Engineer: What is the target?

Analyst: It is a cupin domain-containing protein from Gaiella sp., possibly a single domain of it. The site combines strands, loops and a short helical stretch, offering aromatic, polar and charged side chains.

Engineer: Here is the target sequence: MSYKALDADEMNVTWGTFRMVRHELGGTAFGLNQIDFPPYKVGPEHDEMQSGQEEIYYCISGSGTLTIDGDPVELRPGRYILVSPDAKRHPEAGEDGMSFICAGGVPGGVYEPWVPPEE

The starting binder is a helical miniprotein of 90 residues: GLTPSQQEAYEELRALAKAGDAYGFGNRLFEFEVENPEDFHSLMDDPEAARLLARAWHALQNEQPEAARQPQRQFFLRYVAHILERAARD

In silico complex, binder last:
Amino acid sequence: MSYKALDADEMNVTWGTFRMVRHELGGTAFGLNQIDFPPYKVGPEHDEMQSGQEEIYYCISGSGTLTIDGDPVELRPGRYILVSPDAKRHPEAGEDGMSFICAGGVPGGVYEPWVPPEE
Amino acid sequence: GLTPSQQEAYEELRALAKAGDAYGFGNRLFEFEVENPEDFHSLMDDPEAARLLARAWHALQNEQPEAARQPQRQFFLRYVAHILERAARD
């Protein structure tokens, strides 16, 4: 199978708040979750030391805050936030709620740029 | 005494924890939070309860439901202690 496509409303919701998008699509190379918080919901503080993953957060709609090592960083549509594995982070939704994604992978992957053949 | 909502949540969460159904436990607990926000928030004033839920939530996000079972069980025991303590105070 060369691809699989699902809309968010076709995916299971876990703990009433998150979709495990990588799991639902069957990907194997990196993590991806979509999290949907009602207004003012506070997510639990955690780090990624056990997984070793860095994560990128991106807000789809609504807005809120991602507090990183005690520093409140606005999370809103159009903003991308990279968080290192050792940082303690928690999200909090604003008055309109917040829908955001979190992508994760282990630092240290090899980038191999394409180089055209020489003559 | 327990309220009807507290009794129902107790019985259902107990069954889910006993079955080791980490995903079911999380979903049922979210329903309790929505239905009883004041009770849930008073329980979360306990830092250890908050830490246990954070561990369980994070384990499920990483597709490790086995790792969520012990934190959810420990959280459930604190939930029981919390509601019994409140019931004793009238």
């Amino acid at each position: 199978m060369s691809y699989k496509a699902l809309d968010a409303d076709e995916m299971n919701v876990t703990w009433g708040t998150f979709r495990m998008v990588r799991h639902e699509l069957g990907g194997t190379a990196f993590g991806l979750n979509q999290i949907d918080f009602p207004p003012y919901k506070v997510g639990p503080e955690h780090d990624e030391m056990q997984s070793g993953q860095e994560e990128i957060y991106y807000c789809i709609s609504g807005s809120g805050t991602l507090t990183i090592d005690g520093d409140p960083v606005e999370l809103r549509p159009g903003r991308y936030i990279l968080v290192s594995p050792d940082a303690k982070r928690h999200p909090e939704a604003g008055e309109d709620g917040m829908s955001f994604i979190c992508a994760g992978g282990v630092p240290g992957g090899v980038y191999e740029p394409w180089v055209p053949p020489e003559e | 005494g327990l309220t009807p909502s507290q009794q129902e949540a107790y019985e259902e969460l107990r069954a889910l924890a006993k079955a080791g159904d980490a995903y079911g436990f999380g979903n049922r607990l979210f329903e309790f939070e929505v239905e009883n926000p004041e009770d849930f928030h008073s329980l979360m004033d306990d830092p250890e309860a908050a830490r246990l839920l954070a561990r369980a939530w994070h384990a499920l996000q990483n597709e490790q439901p086995e790792a969520a079972r012990q934190p959810q069980r420990q959280f459930f025991l604190r939930y029981v202690a919390h509601i019994l303590e409140r019931a004793a105070r009238d």

Analyst: However believable they look, all the structures and binding effects here are computed, not measured. Each step makes replacements in the binder and is compared with the parent sequence, the best design so far.

Engineer: We start with tyrosine 23 to histidine, phenylalanine 40 to tyrosine, alanine 56 to valine and leucine 60 to valine. What do they do?

Analyst: Binder Tyr23 lies against target Thr14, Phe40 has no steady contact, and Ala56 and Leu60, in helix 4, touch target Trp15. Predicted affinity is higher, so this becomes the parent sequence. Binder His23 only grazes the target, but Tyr40 hydrogen-bonds to target Lys41 and the Val42 backbone. Val56 stays on target Trp15, while Val60 meets Thr14 and Phe18. The added hydroxyl and rearranged packing may both help.

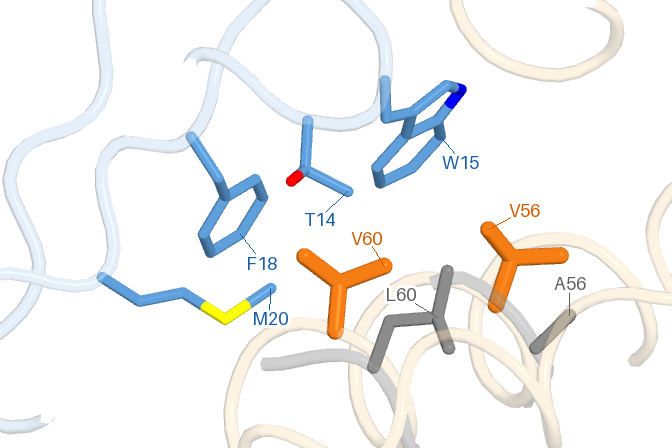
Leucine 60 to valine and alanine 56 to valine near target Thr14, Trp15 and Phe18, with old side chains gray, new ones orange and target residues blue. Only one of the repeated predictions is pictured each time, with dashes for its possible hydrogen bonds; only those that persist from model to model count as bonds in the text.

Engineer: What about phenylalanine 30 to histidine, proline 37 to arginine and alanine 50 to lysine?

Analyst: Phe30, in helix 2, covers target Trp15, Gly16, Thr17 and Pro38. Pro37 has no stable contact, and Ala50 brushes target Pro44. The variant scores far above the parent sequence and replaces it. Binder His30 keeps most of the packing, Lys50 remains peripheral, and Arg37 reaches target Tyr40 and hydrogen-bonds to the Pro39 backbone. That extra reach plausibly contributes, though no replacement is isolated.

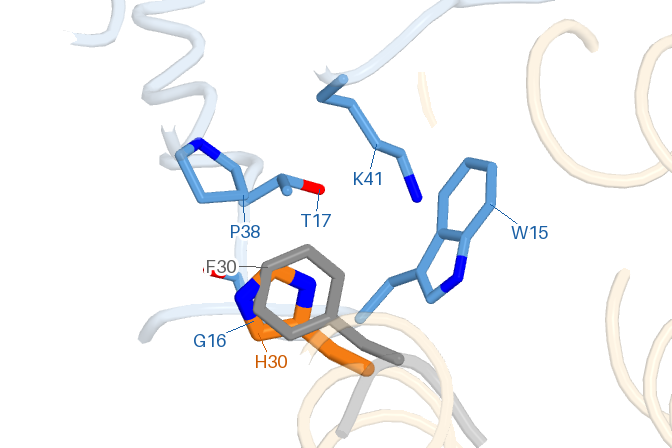
Phenylalanine 30 to histidine, with target Trp15, Gly16, Thr17 and Pro38.

Engineer: And valine 56 to alanine, glutamate 63 to aspartate and alanine 88 to glutamate?

Analyst: Val56 rests on target Trp15, and Ala88 makes no lasting contact. Glu63, in a loop, touches target Met20 and forms a salt bridge with Arg22. This version is predicted to bind much more weakly. Asp63 keeps the bridge, but Ala56 hardly reaches target Trp15, and binder Asn27 loses two hydrogen bonds to the target backbone. Looser packing around the tryptophan may be responsible.

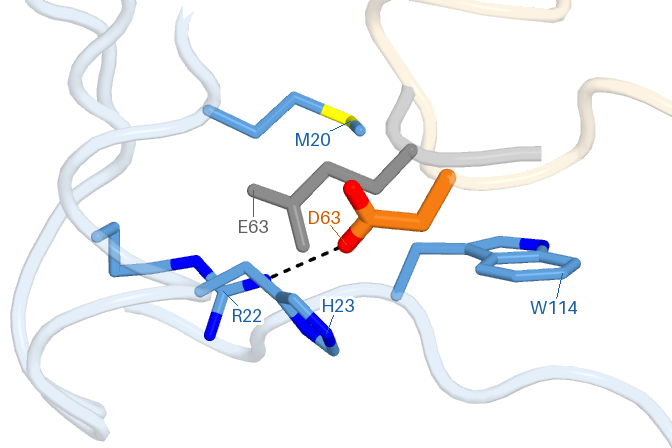
Glutamate 63 to aspartate, with target Met20, Arg22 and His23.

Engineer: How do alanine 54 to serine and alanine 87 to arginine fare?

Analyst: Ala54 sits against target Pro44, while Ala87 has no steady contact. The pair comes out far behind in the prediction. Ser54 skims target Pro44, Glu45 and His46, Arg87 engages nothing, and binder Leu53 and Trp57 lose target Trp15. The contacts don't reveal which replacement causes that shift.

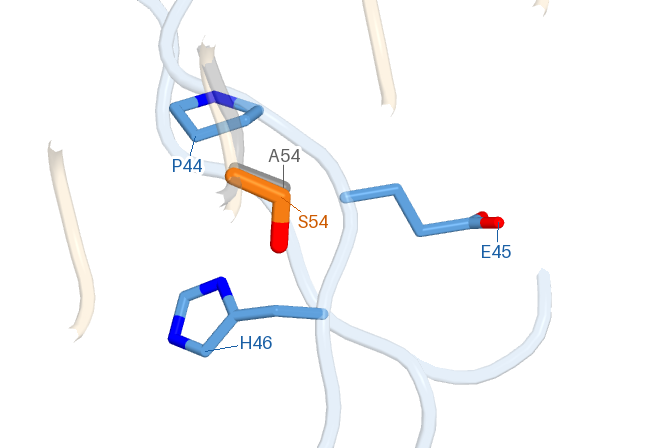
Alanine 54 to serine, with target Pro44, Glu45 and His46.

Engineer: Suppose we take valine 60 to alanine and glutamate 63 to aspartate?

Analyst: Val60 touches target Thr14 and Phe18, and Glu63 pairs with target Arg22. Predicted affinity is much lower. Ala60 trades target Thr14 for Trp15, and Asp63 hydrogen-bonds to target His23 without the salt bridge. Shortening both side chains probably spoils the fit.

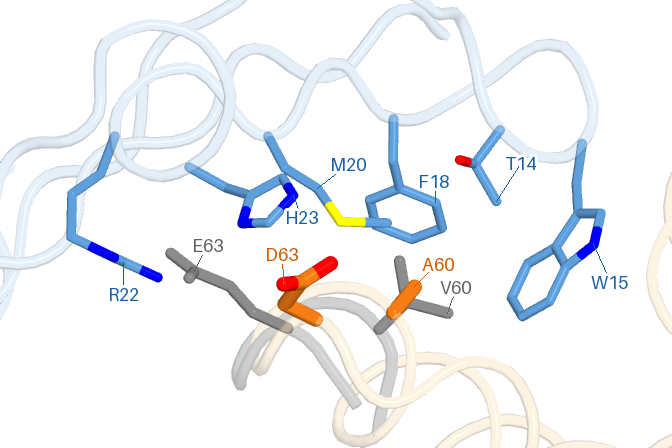
Valine 60 to alanine and glutamate 63 to aspartate, with target Thr14, Trp15, Phe18, Arg22 and His23.

Engineer: What of tryptophan 57 to methionine and valine 60 to tryptophan?

Analyst: Trp57 nestles among target Trp15, Phe18, Ile35, Phe37, Pro44, His46 and Pro91, hydrogen-bonding to His46. Val60 adjoins target Thr14 and Phe18. The design underperforms badly in silico. Met57 retains only target Phe18, Phe37 and Pro44. Trp60 adds target Trp15, but that apparently cannot make up for a broad ring filling the pocket.

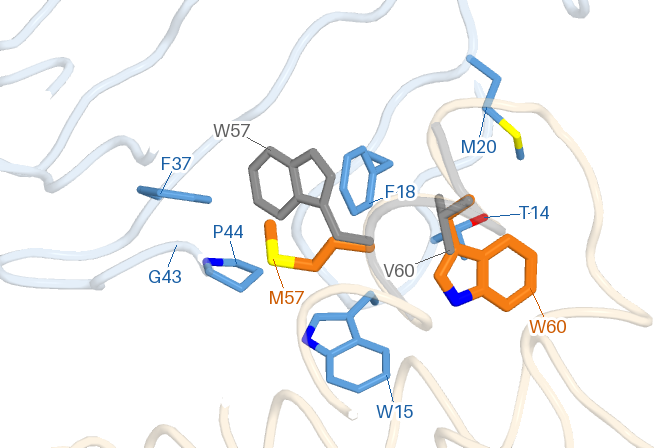
Tryptophan 57 to methionine and valine 60 to tryptophan, with target Trp15, Phe18, Phe37 and Pro44.

Engineer: Now glutamate 33 to glutamine, tyrosine 40 to phenylalanine, histidine 58 to alanine and glutamate 63 to aspartate?

Analyst: Glu33 hydrogen-bonds to target Trp15 and pairs with Lys41. Binder Tyr40 touches target Lys41 and bonds to the Val42 backbone, His58 grazes target Glu48, and Glu63 bridges to target Arg22. The result scores far below the parent sequence. No reliable binding arrangement emerges, so blaming the lost charge and hydroxyl is conjecture.

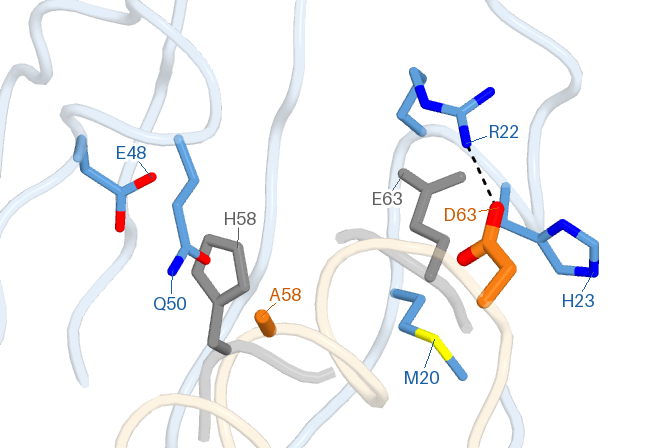
Glutamate 63 to aspartate and histidine 58 to alanine, with target Arg22, His23 and Glu48.

Engineer: And arginine 37 to glutamine, leucine 53 to isoleucine, alanine 54 to glutamate and glutamate 63 to aspartate?

Analyst: Arg37 holds target Pro39 and Tyr40, Leu53 spans target Trp15 and Pro44, Ala54 also meets Pro44, and Glu63 engages target Arg22. Computed affinity is far lower. The binder's placement is uncertain, perhaps because several anchors change together.

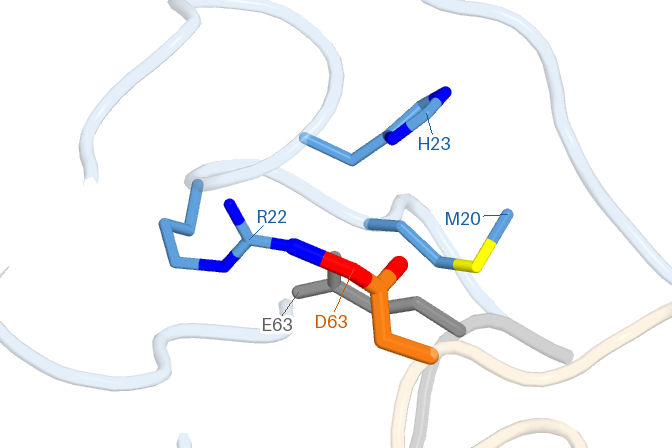
Glutamate 63 to aspartate, with target Met20, Arg22 and His23.

Engineer: What happens with tryptophan 57 to phenylalanine and glutamate 63 to leucine?

Analyst: Trp57 fills the pocket beside target His46, and Glu63 offsets the charge of target Arg22. The prediction puts this variant far behind. Phe57 keeps just the contacts methionine kept and has no ring nitrogen for hydrogen bonding. Leu63 touches target Met20 and His23 but cannot form a salt bridge. Hydrophobic bulk alone seems insufficient.

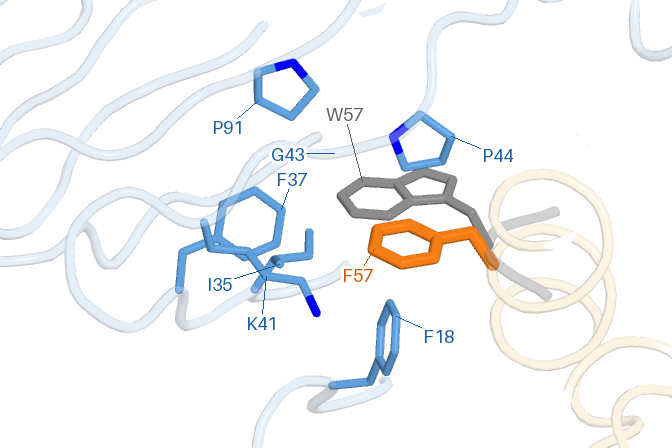
Tryptophan 57 to phenylalanine, with target Phe18, Ile35, Phe37, Pro44 and Pro91.

Engineer: How about alanine 54 to asparagine, asparagine 62 to arginine and glutamate 63 to alanine?

Analyst: Ala54 meets target Pro44, Asn62 brushes target Ser51, and Glu63 contacts target Met20 and Arg22. Binding is predicted to be much weaker. There is no dependable model of the complex, but swapping an acid for a nearby base could be unfavorable beside target Arg22.

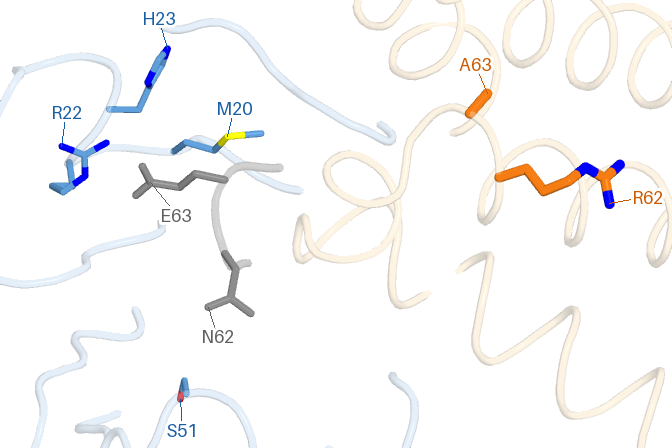
Glutamate 63 to alanine and asparagine 62 to arginine, laid onto the parent sequence's pose, with target Met20, Arg22 and Ser51.

Engineer: And glutamate 33 to lysine, valine 56 to tryptophan and glutamate 63 to aspartate?

Analyst: The glutamates pair with target Lys41 and Arg22 respectively, and Val56 leans on target Trp15. In silico, the combination underperforms heavily. Its position on the target is unresolved, though repulsion between binder Lys33 and target Lys41, or crowding by Trp56, is plausible.

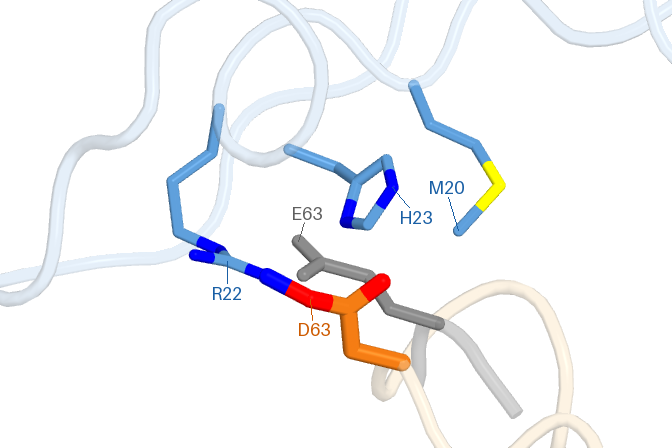
Glutamate 63 to aspartate, with target Met20, Arg22 and His23.

Engineer: What about histidine 23 to isoleucine, alanine 54 to phenylalanine, proline 65 to valine and glutamine 72 to leucine?

Analyst: Binder His23 skims target Val13 and Thr14, and Gln72 skims target Trp15. Ala54 and Pro65 rest on target Pro44 and Met20 respectively. This set scores far below the parent sequence. With no trustworthy placement, a clash from Phe54 is only a guess.

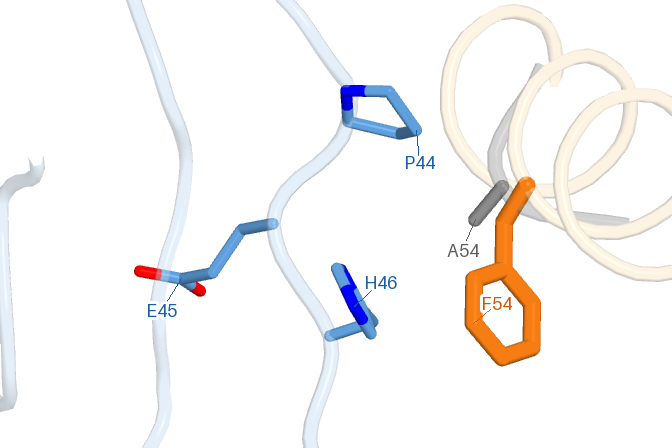
Alanine 54 to phenylalanine, with target Pro44, Glu45 and His46.

Engineer: Then arginine 37 to isoleucine and histidine 41 to tyrosine?

Analyst: Both old residues, in helix 3, touch target Tyr40. Arg37 hydrogen-bonds to the backbone of target Pro39, and His41 to that of target Tyr40. Predicted affinity is much lower. Binder Tyr41 keeps its bond and adds target Val42, whereas Ile37 loses steady contact, making the missing arginine the likelier cause.

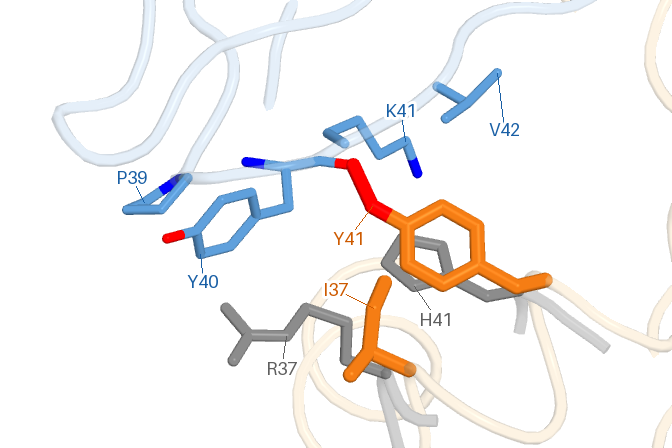
Histidine 41 to tyrosine and arginine 37 to isoleucine, with target Pro39, Tyr40 and Val42.

Engineer: What do valine 60 to alanine and glutamate 63 to glutamine do?

Analyst: Val60 lies on target Thr14 and Phe18, with Glu63 bridging to target Arg22. They come out far behind in the prediction. Ala60 again gives up target Thr14, and neutral Gln63 bonds to target His23 instead. Reduced packing and the lost charge may both matter.

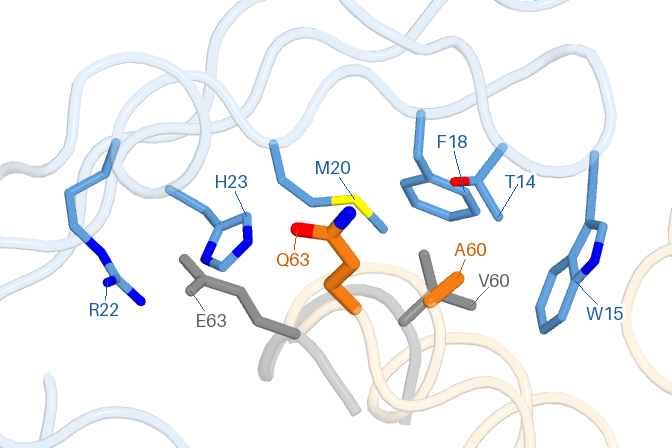
Glutamate 63 to glutamine and valine 60 to alanine, with target Thr14, Phe18, Arg22 and His23.

Engineer: And valine 34 to aspartate, histidine 41 to glutamate and alanine 54 to glutamine?

Analyst: Val34, His41 and Ala54 touch target Pro38, Tyr40 and Pro44 respectively. The variant is expected to bind far more weakly. Asp34 and Gln54 make only glancing contact, and Glu41 makes nothing steady. These polar side chains probably suit the target's rings poorly.

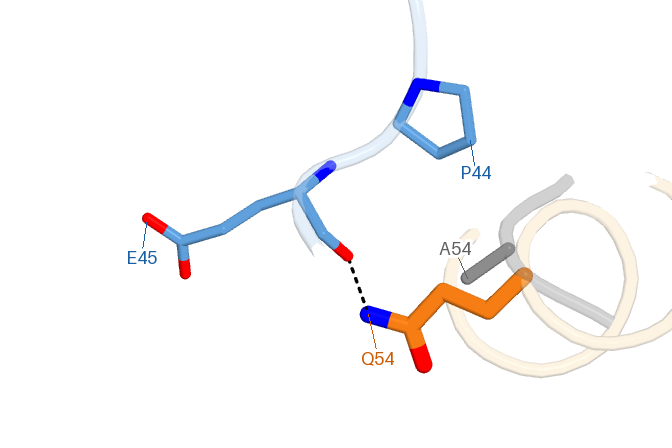
Alanine 54 to glutamine, with target Pro44 and Glu45.

Engineer: How do valine 56 to glutamate, glutamate 63 to arginine and proline 65 to valine compare?

Analyst: Val56 contacts target Trp15, Glu63 target Arg22 and Met20, and Pro65 also Met20. The trio underperforms by a wide margin in silico. Glu56 stays on target Trp15, Val65 moves there, and Arg63 turns to target His23. Likely costs are the broken salt bridge and an acid against an aromatic face.

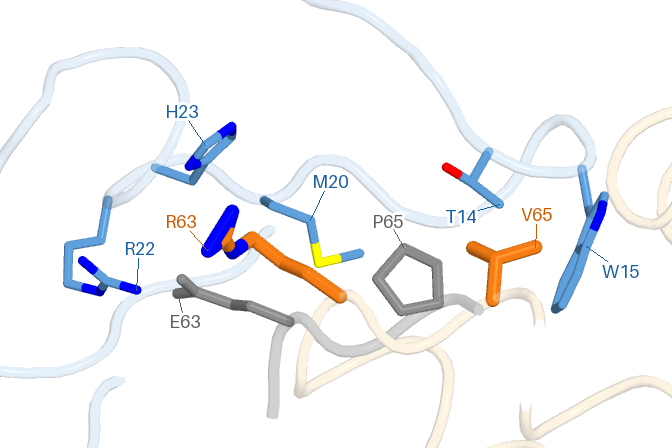
Glutamate 63 to arginine and proline 65 to valine, with target Trp15, Met20, Arg22 and His23.

Engineer: What about alanine 54 to serine and tyrosine 79 to methionine?

Analyst: Ala54 sits on target Pro44, and Tyr79, in helix 5, has no steady target contact. This design is predicted to bind more tightly and becomes the parent sequence. Ser54 again skims target Pro44, Glu45 and His46, while Met79 engages nothing. Binder His30 gains target Thr17 and a hydrogen bond to Lys41, though Val34 loses target Pro38. Serine also appears in the fourth step, so the accompanying replacements seem to make the difference, perhaps indirectly through the binder's fold.

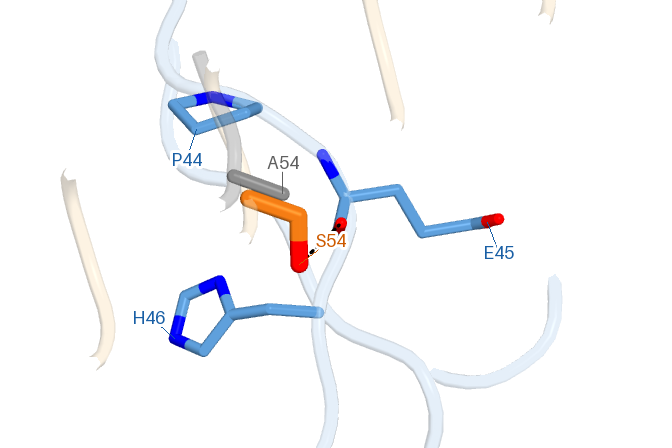
Alanine 54 to serine, with target Pro44, Glu45 and His46.

Engineer: Which design is best overall?

Analyst: That one, which carries the replacements from the first, second and last steps. It scores far above the start, with a confidently predicted interface.

Its sequence is: GLTPSQQEAYEELRALAKAGDAHGFGNRLHEFEVENREDYHSLMDDPEAKRLLSRVWHAVQNEQPEAARQPQRQFFLRMVAHILERAARD

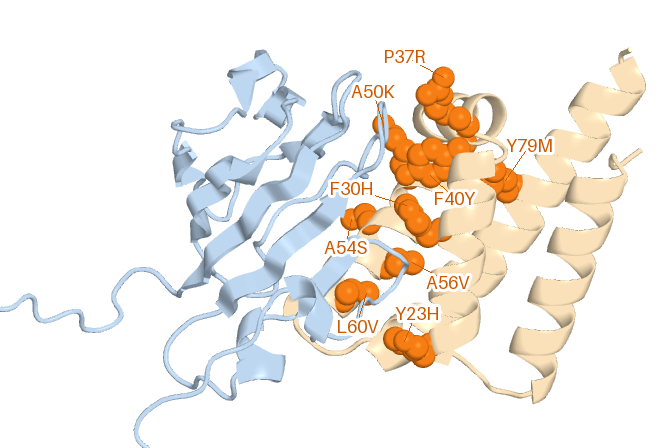
The final complex, with the target pale blue, the binder pale orange and side chains that differ from the start as orange spheres.

Engineer: So what does this target want from a binder?

Analyst: The predictions favor binder Trp57 in the pocket by target Phe18, Phe37 and His46, with compact hydrophobic Leu53, Val56 and Val60 around target Thr14, Trp15 and Phe18. They favor glutamates at binder positions 33 and 63, facing target Lys41 and Arg22. Binder Asn27 hydrogen-bonds to the backbone around target Trp15, while His30, Arg37, Tyr40 and His41 combine packing and polar groups along the target's Pro38 to Val42 stretch.

They argue against shrinking binder residues 56, 57 or 60, altering either glutamate, or putting anything larger than serine at binder position 54. Because replacements always come in groups, each individual preference remains an inference.